# Antibody loops on the surface of a bacterial cupin

The surface covered by this antibody Fv was a patch of strands and adjoining loops on a bacterial cupin domain protein, where charged and polar side chains lay among methionine, valine and proline.

Target: MNTNVLKDIPYADDKMGKRKVVDTDDILIMQIALKPGQAVPDHNANSNVHLLIIEGTITANLDGTENTLEKGSLTPVAYKTPMQIKNKTDTPATFLVLKTPNPAKMS

Starting antibody: VH: EVQLVQSGAEVKKPGSSVKVSCKASGGTFSFMTISWVRQAPGQGLEWMGVIITFQDFPDYAQKFQGRVTITADESTSTAYMELSSLRSEDTAVYYCARVENHRGNVWIDYWGQGTLVTVSS VL: NFMLTQPHSVSESPGKTVTISCTRSSGSITSRSVQWYQQRPGSAPTTVIYRNNNRPSGVPDRFSGSIDSSSNSASLTISGLKTEDEADYYCQSNEYGTNALVFGGGTKLTVL

Predicted complex (target, then binder):
């Protein structure tokens, strides 16, 4: 099944938007959608992660280092890294979280 | 202000299962991290596991791996902890707790009232 | 993983000061923050110190936390002891990169 990540982007008013794009043993791909000012709750990476920015700009603090991630950037985040991710801009942003392997297989 | 309200006390037989509920109010449930902590009579606090609700992937203490299942239902703002294959040693008060995370430092800021589970032969 | 070791019990008179220690077995006490919880008999725990030395709203300023990196320990200090301070006290931390809570064994404070 094909998902167009540029269509029906799951922006939400009262919380961060999310959808599952791929869910296999080898990879989990989540899409996150943040309206201006929205954030992902602070957490640690539960697998080895890559962040791919599809639209907009995201600020990501990765283990104390702040990164401004623009459209098209692909950023690795090692397993267990503390993450703080926010849309500090006045435009919507969406990005993919590519987790390898699926976190369900990390035990 | 966040409140966590747990289901009532239960009496169970060895070999059965128990499922304790924890209803959250006063915050955005999809942004919450819910831990489960138990306390046997006269004993200390023991961490059982956690769920980060937006990830829907629990993490369990090794001691309980295979016996505990932690889930969350966003539509009802309720977390659940199910413990199977109960033994008398599982007699305890079970707490749910909202956990804050700041740059990888984690602490409890709100405690549920506790649920007494008694396992008697 | 690491353990947090607390004394089993401490006692002190009203109006005095008590310090409860929490020693980390491996890795640095400064790696992650240390929290303290108070549990009165028959009640759920409540948070009295978070992030080493911060008090939640409603916790009196006679409760304080500190870190001693040379002894790899944290301390809860309660000054001006009151009889209502009689409770069990637990320290807590976490290991880097995990949401697993590590609790100390607890300390029974008796106010004589």
């Amino acid at each position: 099944m094909n998902t167009n990540v540029l269509k029906d982007i799951p922006y939400a008013d009262d919380k961060m938007g999310k959808r599952k794009v791929v869910d296999t043993d080898d990879i989990l791909i989540m899409q996150i959608a943040l309206k201006p000012g929205q954030a992902v709750p602070d957490h640690n990476a539960n697998s080895n992660v890559h962040l791919l920015i599809i639209e907009g700009t995201i600020t990501a603090n990765l283990d104390g280092t702040e990164n401004t991630l623009e459209k098209g950037s692909l950023t690795p985040v090692a397993y267990k890294t503390p993450m703080q991710i926010k849309n500090k801009t006045d435009t919507p942003a969406t990005f993919l979280v590519l987790k390898t392997p699926n976190p369900a297989k990390m035990s | 202000e966040v409140q966590l309200v747990q289901s009532g006390a239960e009496v169970k037989k060895p070999g059965s299962s128990v499922k304790v509920s924890c209803k959250a109010s006063g915050g955005t449930f999809s942004f919450m991290t819910i831990s489960w902590v138990r306390q046997a009579p006269g004993q200390g606090l023991e961490w059982m596991g956690v769920i980060i609700t937006f990830q829907d992937f629990p993490d369990y203490a090794q001691k309980f791996q295979g016996r505990v299942t932690i889930t969350a239902d966003e539509s009802t703002s309720t977390a659940y902890m199910e413990l199977s294959s109960l033994r008398s040693e599982d007699t305890a008060v079970y707490y749910c707790a909202r956990v804050e995370n700041h740059r990888g430092n984690v602490w409890i800021d709100y405690w549920g009232q506790g649920t007494l589970v008694t396992v008697s032969s | 993983n690491f353990m947090l070791t607390q004394p089993h019990s401490v006692s002190e008179s009203p109006g005095k000061t008590v310090t409860i220690s929490c020693t980390r077995s491996s890795g640095s006490i400064t790696s992650r923050s240390v929290q303290w919880y108070q549990q009165r008999p028959g009640s759920a725990p409540t948070t009295v110190i978070y992030r080493n030395n911060n008090r939640p709203s409603g916790v009196p300023d006679r409760f304080s936390g500190s870190i001693d990196s040379s002894s790899n320990s944290a301390s809860l200090t309660i000054s001006g002891l009151k009889t209502e301070d009689e409770a069990d006290y637990y320290c807590q931390s976490n290991e880097y990169g995990t949401n697993a809570l590590v609790f100390g064994g607890g300390t029974k404070l008796t106010v004589l």

Every structure and outcome here reflects how a prediction model saw the interface, and none was measured in a laboratory. Numbering is sequential along each chain.

At the start, heavy-chain F31 in CDR-H1 rested on target K15, M16 and P41. In CDR-H2, F54 lay against target M16, V40, P41 and H43 and made a backbone hydrogen bond to K18, while heavy-chain F57 met target L28. Heavy-chain E74 paired with target K18, and N101 in CDR-H3 contacted target D42. Light-chain Y96 in CDR-L3 lay against target D63 and P82, hydrogen bonding to D63.

Each candidate was built on and compared with the best design so far, the current lead.

## CDR-H1 and the edges of the site

Candidate 1 combined heavy-chain F to L at position 31 and R to N at position 103 with light-chain T to S at position 98. Predicted binding was greatly improved, and it became the current lead. Leucine kept the contacts with target M16 and P41 but not K15, the other two positions remained peripheral, and heavy-chain F57 left target L28. These contacts did not explain the gain.

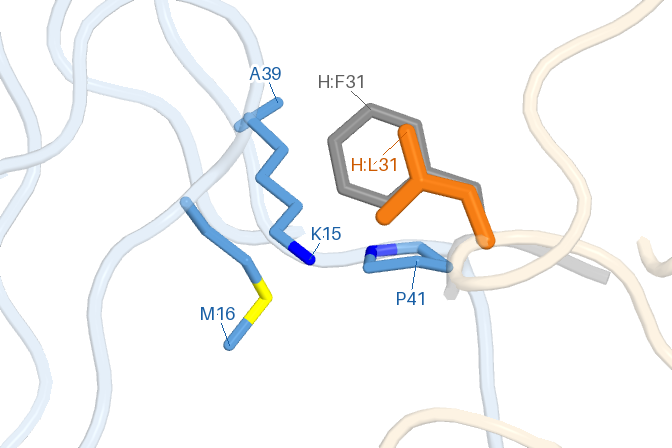
Heavy-chain F to L at position 31 beside target K15, M16 and P41, with the old side chain gray, the new one orange and target residues blue. The close-ups each come from a single predicted structure, whose polar contacts are dashed; some don't hold up in repeat predictions, and the text doesn't count them.

Candidate 2, heavy-chain F to Y at position 57, reduced predicted binding and was not kept. Tyrosine retained target P103 and added A104, while heavy-chain N103 gained a hydrogen bond to target Q84. The new hydroxyl may have been poorly accommodated, although the contacts showed no clear cause.

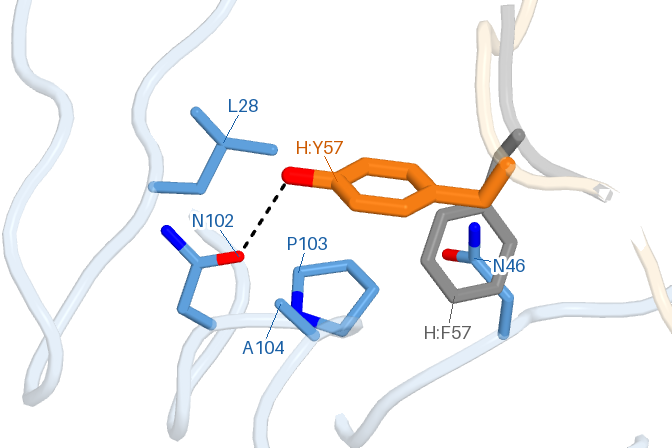
Heavy-chain F to Y at position 57, near target P103 and A104.

## The aromatic contacts of CDR-L3 and CDR-H2

Candidate 3 joined heavy-chain F to Y at position 57 to light-chain Y to F at position 96 and S to L at position 98. The set was predicted to be very damaging. Light-chain F96 still lay against target D63 and P82 but lacked the hydroxyl to bond with D63, a plausible cost. Light-chain L98 reached target K80, whereas heavy-chain Y57 only grazed target P103.

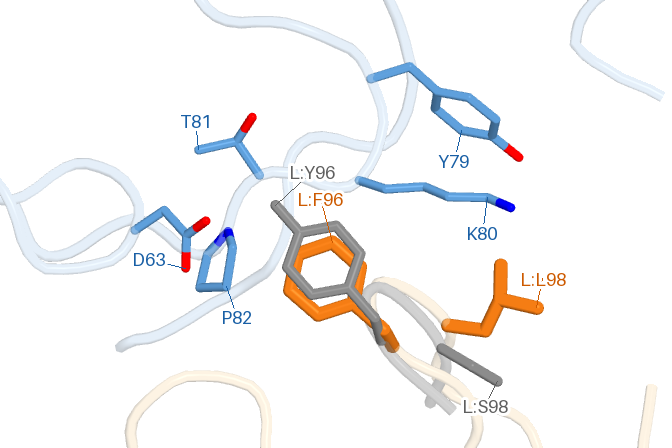
Light-chain Y to F at position 96 and S to L at position 98, with target D63, K80 and P82.

In candidate 4, heavy-chain F to Y at position 54 and light-chain Y to E at position 96 sharply reduced predicted binding. Heavy-chain Y54 kept the old contacts, added target I32 and hydrogen bonded to H43. Light-chain E96, however, lost target D63 and P82. Replacing a ring with a negative charge near an aspartate may have outweighed the new bonds.

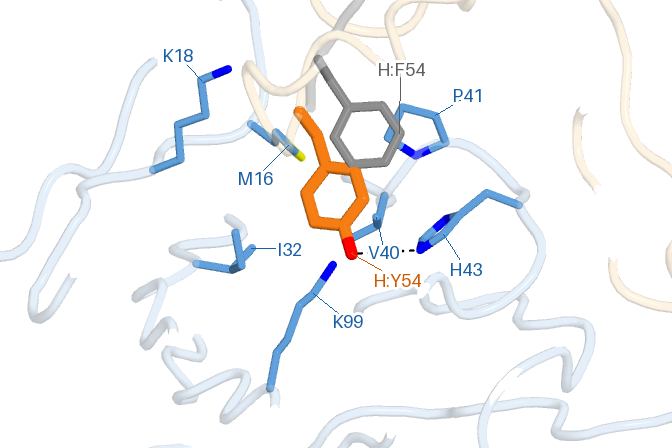
Heavy-chain F to Y at position 54 among target M16, I32, V40, P41 and H43.

## CDR-H2 beside target K18 and H43

Candidate 5 carried heavy-chain T to R at position 53 and Q to N at position 55, and predicted binding was greatly reduced. Threonine had brushed target K18, but arginine found no stable partner. The shorter asparagine lost glutamine's faint contacts with target H43 and K99. Repulsion between arginine and nearby lysines may have contributed.

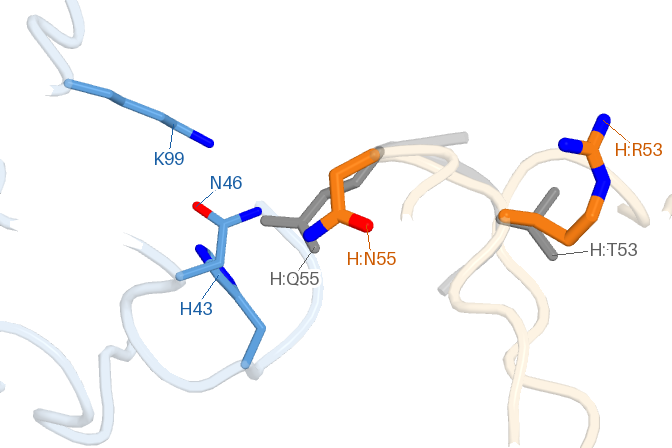
Heavy-chain T to R at position 53 and Q to N at position 55, with target H43, N46 and K99.

Candidate 6, heavy-chain Q to L at position 55, was predicted to be advantageous and became the current lead. Glutamine had skimmed target K18, H43, N46 and K99, whereas leucine settled against H43. The gain belonged to this single mutation, probably because a nonpolar side chain covered the histidine ring better than a flexible amide.

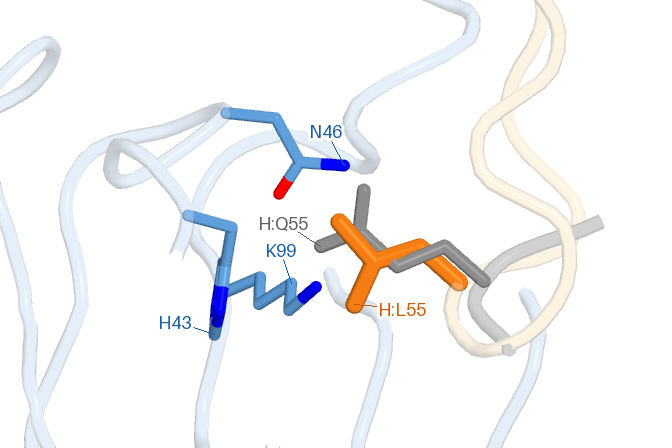
Heavy-chain Q to L at position 55, near target H43, N46 and K99.

## CDR-H1 and the target loop at K15

Candidate 7 introduced heavy-chain L to Y at position 31, F to H at position 57 and G to L at position 104. Predicted binding was much reduced. Y31 added contact with target M16 and bonded to its backbone, but heavy-chain S30 lost its hydrogen bond to target K15. H57 traded target N46 for A104, and L104 pressed on target P82. The loss could not be assigned to one mutation.

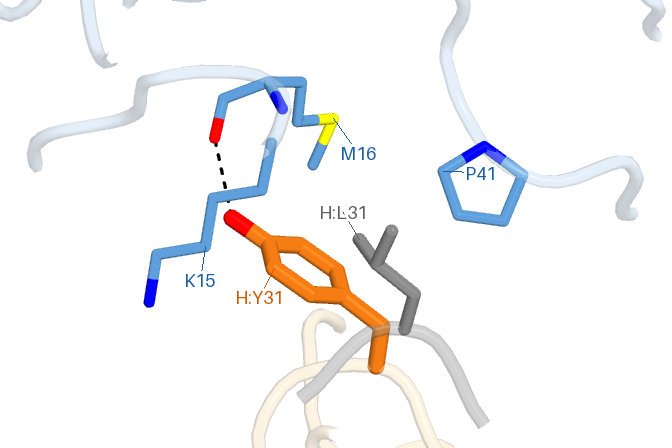
Heavy-chain L to Y at position 31, beside target K15, M16 and P41.

Candidate 8 paired heavy-chain L to I at position 31 with light-chain N to V at position 99 and was predicted to be very damaging. Isoleucine kept target P41 but lost K15, while valine, like asparagine, hardly reached target N44. Branching close to the backbone may have suited either loop poorly.

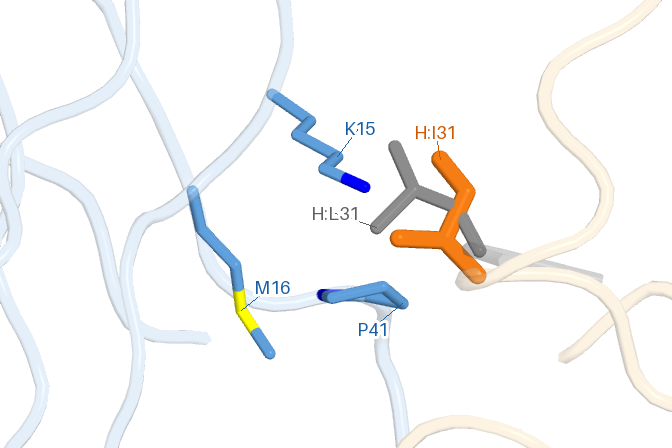
Heavy-chain L to I at position 31, with target K15, M16 and P41.

With heavy-chain S to Q at position 30, L to W at position 31 and light-chain G to N at position 97, candidate 9 had greatly reduced predicted binding. Tryptophan added target M16 and asparagine met target K80, but glutamine lost serine's bond to K15. Light-chain Y96 also left target P82, suggesting that the added bulk disturbed the existing fit.

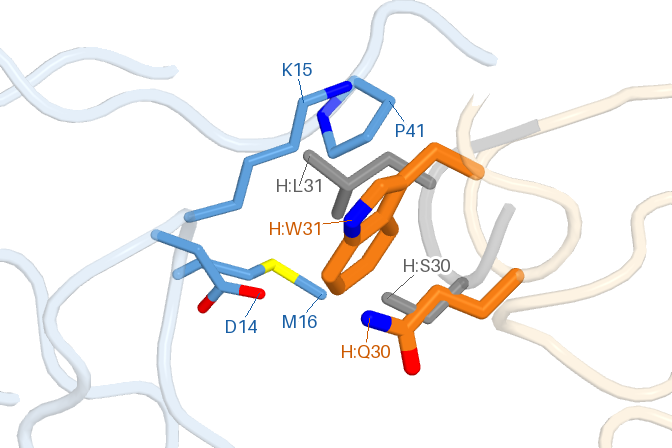
Heavy-chain S to Q at position 30 and L to W at position 31, near target K15, M16 and P41.

Candidate 10 combined heavy-chain S to P at position 30, F to Y at position 57 and N to G at position 101. Together they were predicted to be highly damaging. Proline lost the bond to target K15, glycine largely gave up target D42, and heavy-chain L31 left target P41. Tyrosine moved from target N46 and P103 to L28, N102 and A104 and bonded to D23. With new salt bridges from heavy-chain E74, this suggested a shifted antibody.

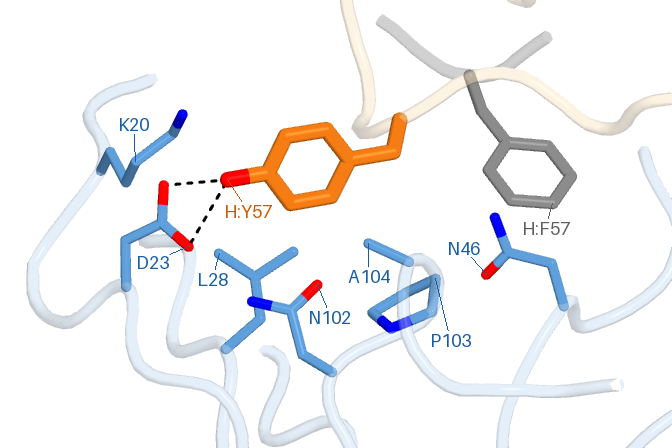
Heavy-chain F to Y at position 57 among target D23, L28, N46 and P103.

## CDR-H3 and the surrounding loops

Candidate 11 carried heavy-chain L to K at position 55 and H to G at position 102, plus light-chain G to K at position 97. Predicted binding was greatly reduced. The leucine that had covered target H43 was gone, but the antibody could not be placed reliably, so its new contacts were unknown.

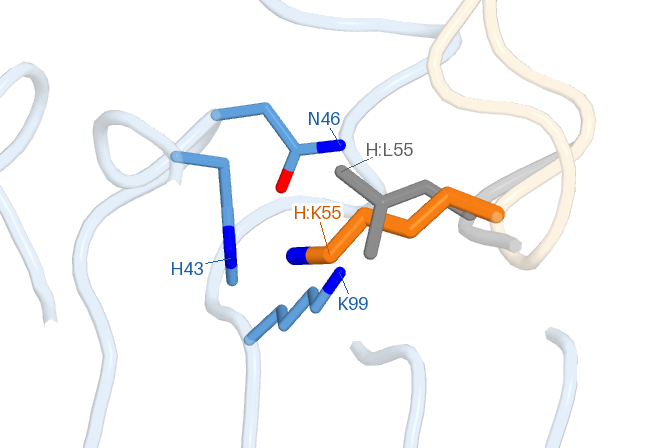
Heavy-chain L to K at position 55, with target H43, N46 and K99.

In candidate 12, heavy-chain S to F at position 30 and N to L at position 101, with light-chain G to N at position 97, were predicted to be very damaging. Hydrophobic groups replaced the polar partners of target K15 and D42, a possible mismatch, though no dependable complex emerged to support that reading.

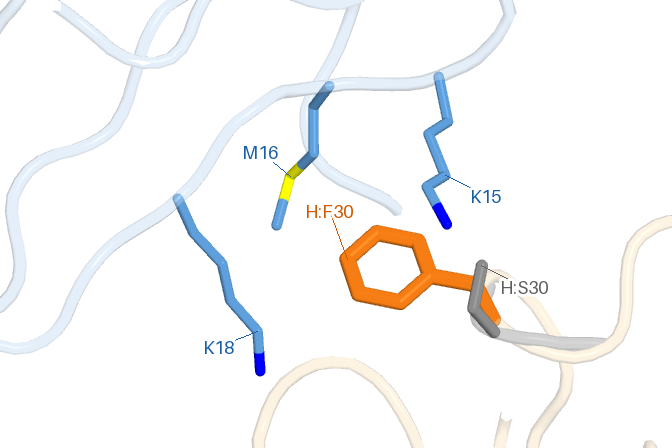
Heavy-chain S to F at position 30, with target K15, M16 and K18.

Candidate 13 brought together heavy-chain F to Y at position 54, N to Y at position 101 and light-chain G to A at position 97, sharply reducing predicted binding. All three enlarged side chains, perhaps crowding the target stretch from V40 to N44, but the modelled placement was too uncertain to tell.

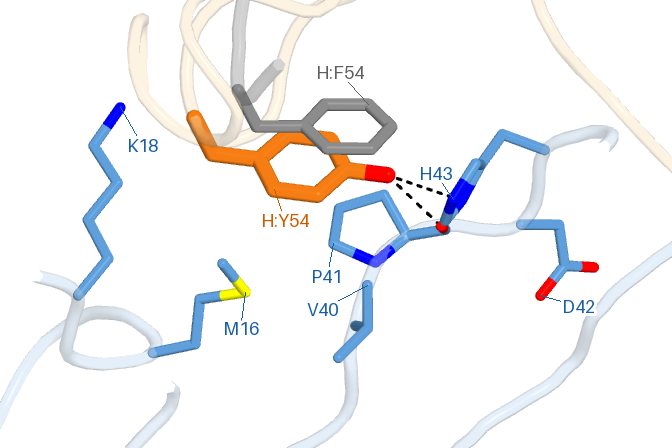
Heavy-chain F to Y at position 54, with target K18, V40, P41 and H43.

Candidate 14, heavy-chain G to H at position 104, was predicted to be severely damaging by itself. Glycine had only brushed target N44 and P82, and with histidine no reliable arrangement was found. The loop may have needed glycine's small size or backbone freedom.

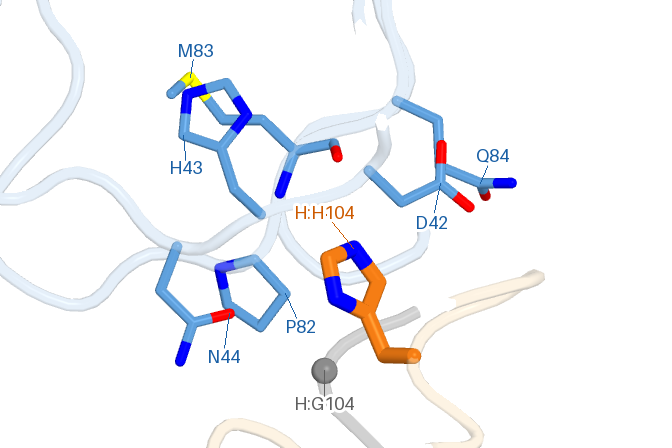
Heavy-chain G to H at position 104, with target D42, N44 and P82.

Candidate 15 paired heavy-chain T to L at position 53 with N to H at position 103. Predicted binding was improved, and it replaced candidate 6 as the current lead. Histidine made a backbone hydrogen bond to target D42, which asparagine had only grazed. Position 53 stayed marginal to target K18, and heavy-chain S30 lost its bond to target K15. The D42 bond may have helped, but neither mutation was tested alone.

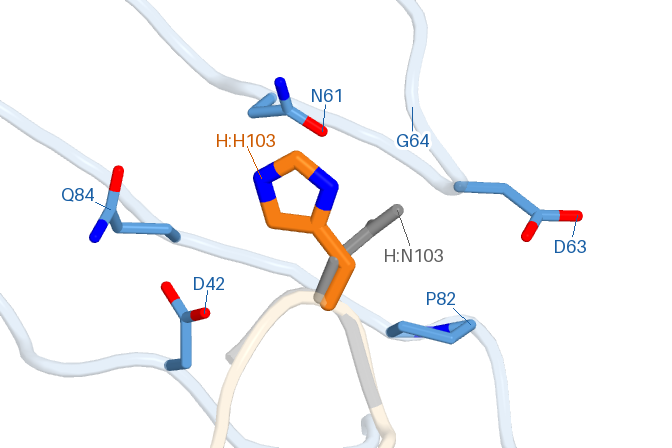
Heavy-chain N to H at position 103, near target D42, P82 and Q84.

Candidate 16 combined heavy-chain S to R at position 30 with light-chain N to I at position 99, and predicted binding was greatly reduced. Where serine had skimmed target K15, arginine formed a salt bridge with D14 and bonded to the backbone of K15 and M16. Light-chain position 99 remained marginal to target N44. The contacts left the loss unexplained, although candidate 8 had also replaced that asparagine with a branched hydrophobic residue.

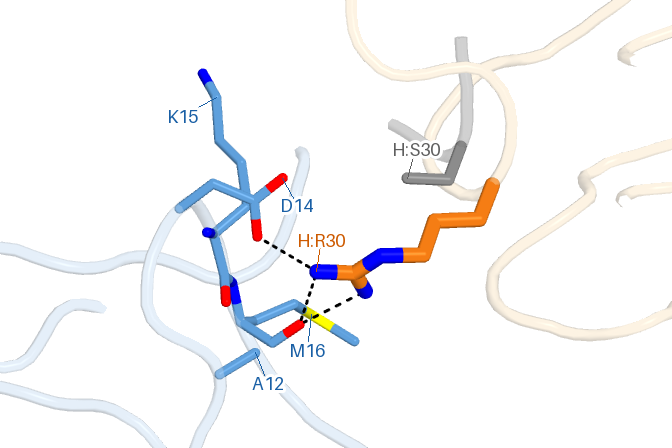
Heavy-chain S to R at position 30, beside target D14, K15 and M16.

## The whole interface

Candidate 15 ranked best overall, with predicted binding greatly improved over the start. It carried forward heavy-chain L31, L53, L55 and H103 and light-chain S98.

Final antibody: VH: EVQLVQSGAEVKKPGSSVKVSCKASGGTFSLMTISWVRQAPGQGLEWMGVIILFLDFPDYAQKFQGRVTITADESTSTAYMELSSLRSEDTAVYYCARVENHHGNVWIDYWGQGTLVTVSS VL: NFMLTQPHSVSESPGKTVTISCTRSSGSITSRSVQWYQQRPGSAPTTVIYRNNNRPSGVPDRFSGSIDSSSNSASLTISGLKTEDEADYYCQSNEYGSNALVFGGGTKLTVL

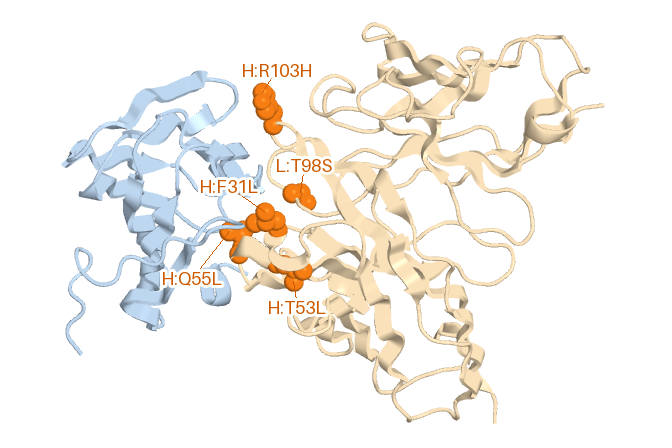
The final complex, with the target pale blue, the binder pale orange and side chains that differ from the start as orange spheres.

The predictions favored nonpolar heavy-chain contacts: L31 on target K15, M16 and P41, F54 on V40, P41 and H43, L55 on H43, and F57 on N46 and P103. Polar contacts completed the site, with heavy-chain N101 and H103 at target D42, the F54 backbone bond to target K18, and light-chain Y96 offering a ring to target P82 and a hydroxyl to D63.

Single mutations gave the clearest preferences, all in the heavy chain: leucine over glutamine at 55, phenylalanine over tyrosine at 57, and glycine over histidine at 104. Combined mutations argued more tentatively against aromatic residues at heavy-chain 31 and against replacing heavy-chain S30 or N101 or light-chain Y96, G97 or N99. Extra bulk and extra hydrogen bonds were no assurance of better predicted binding.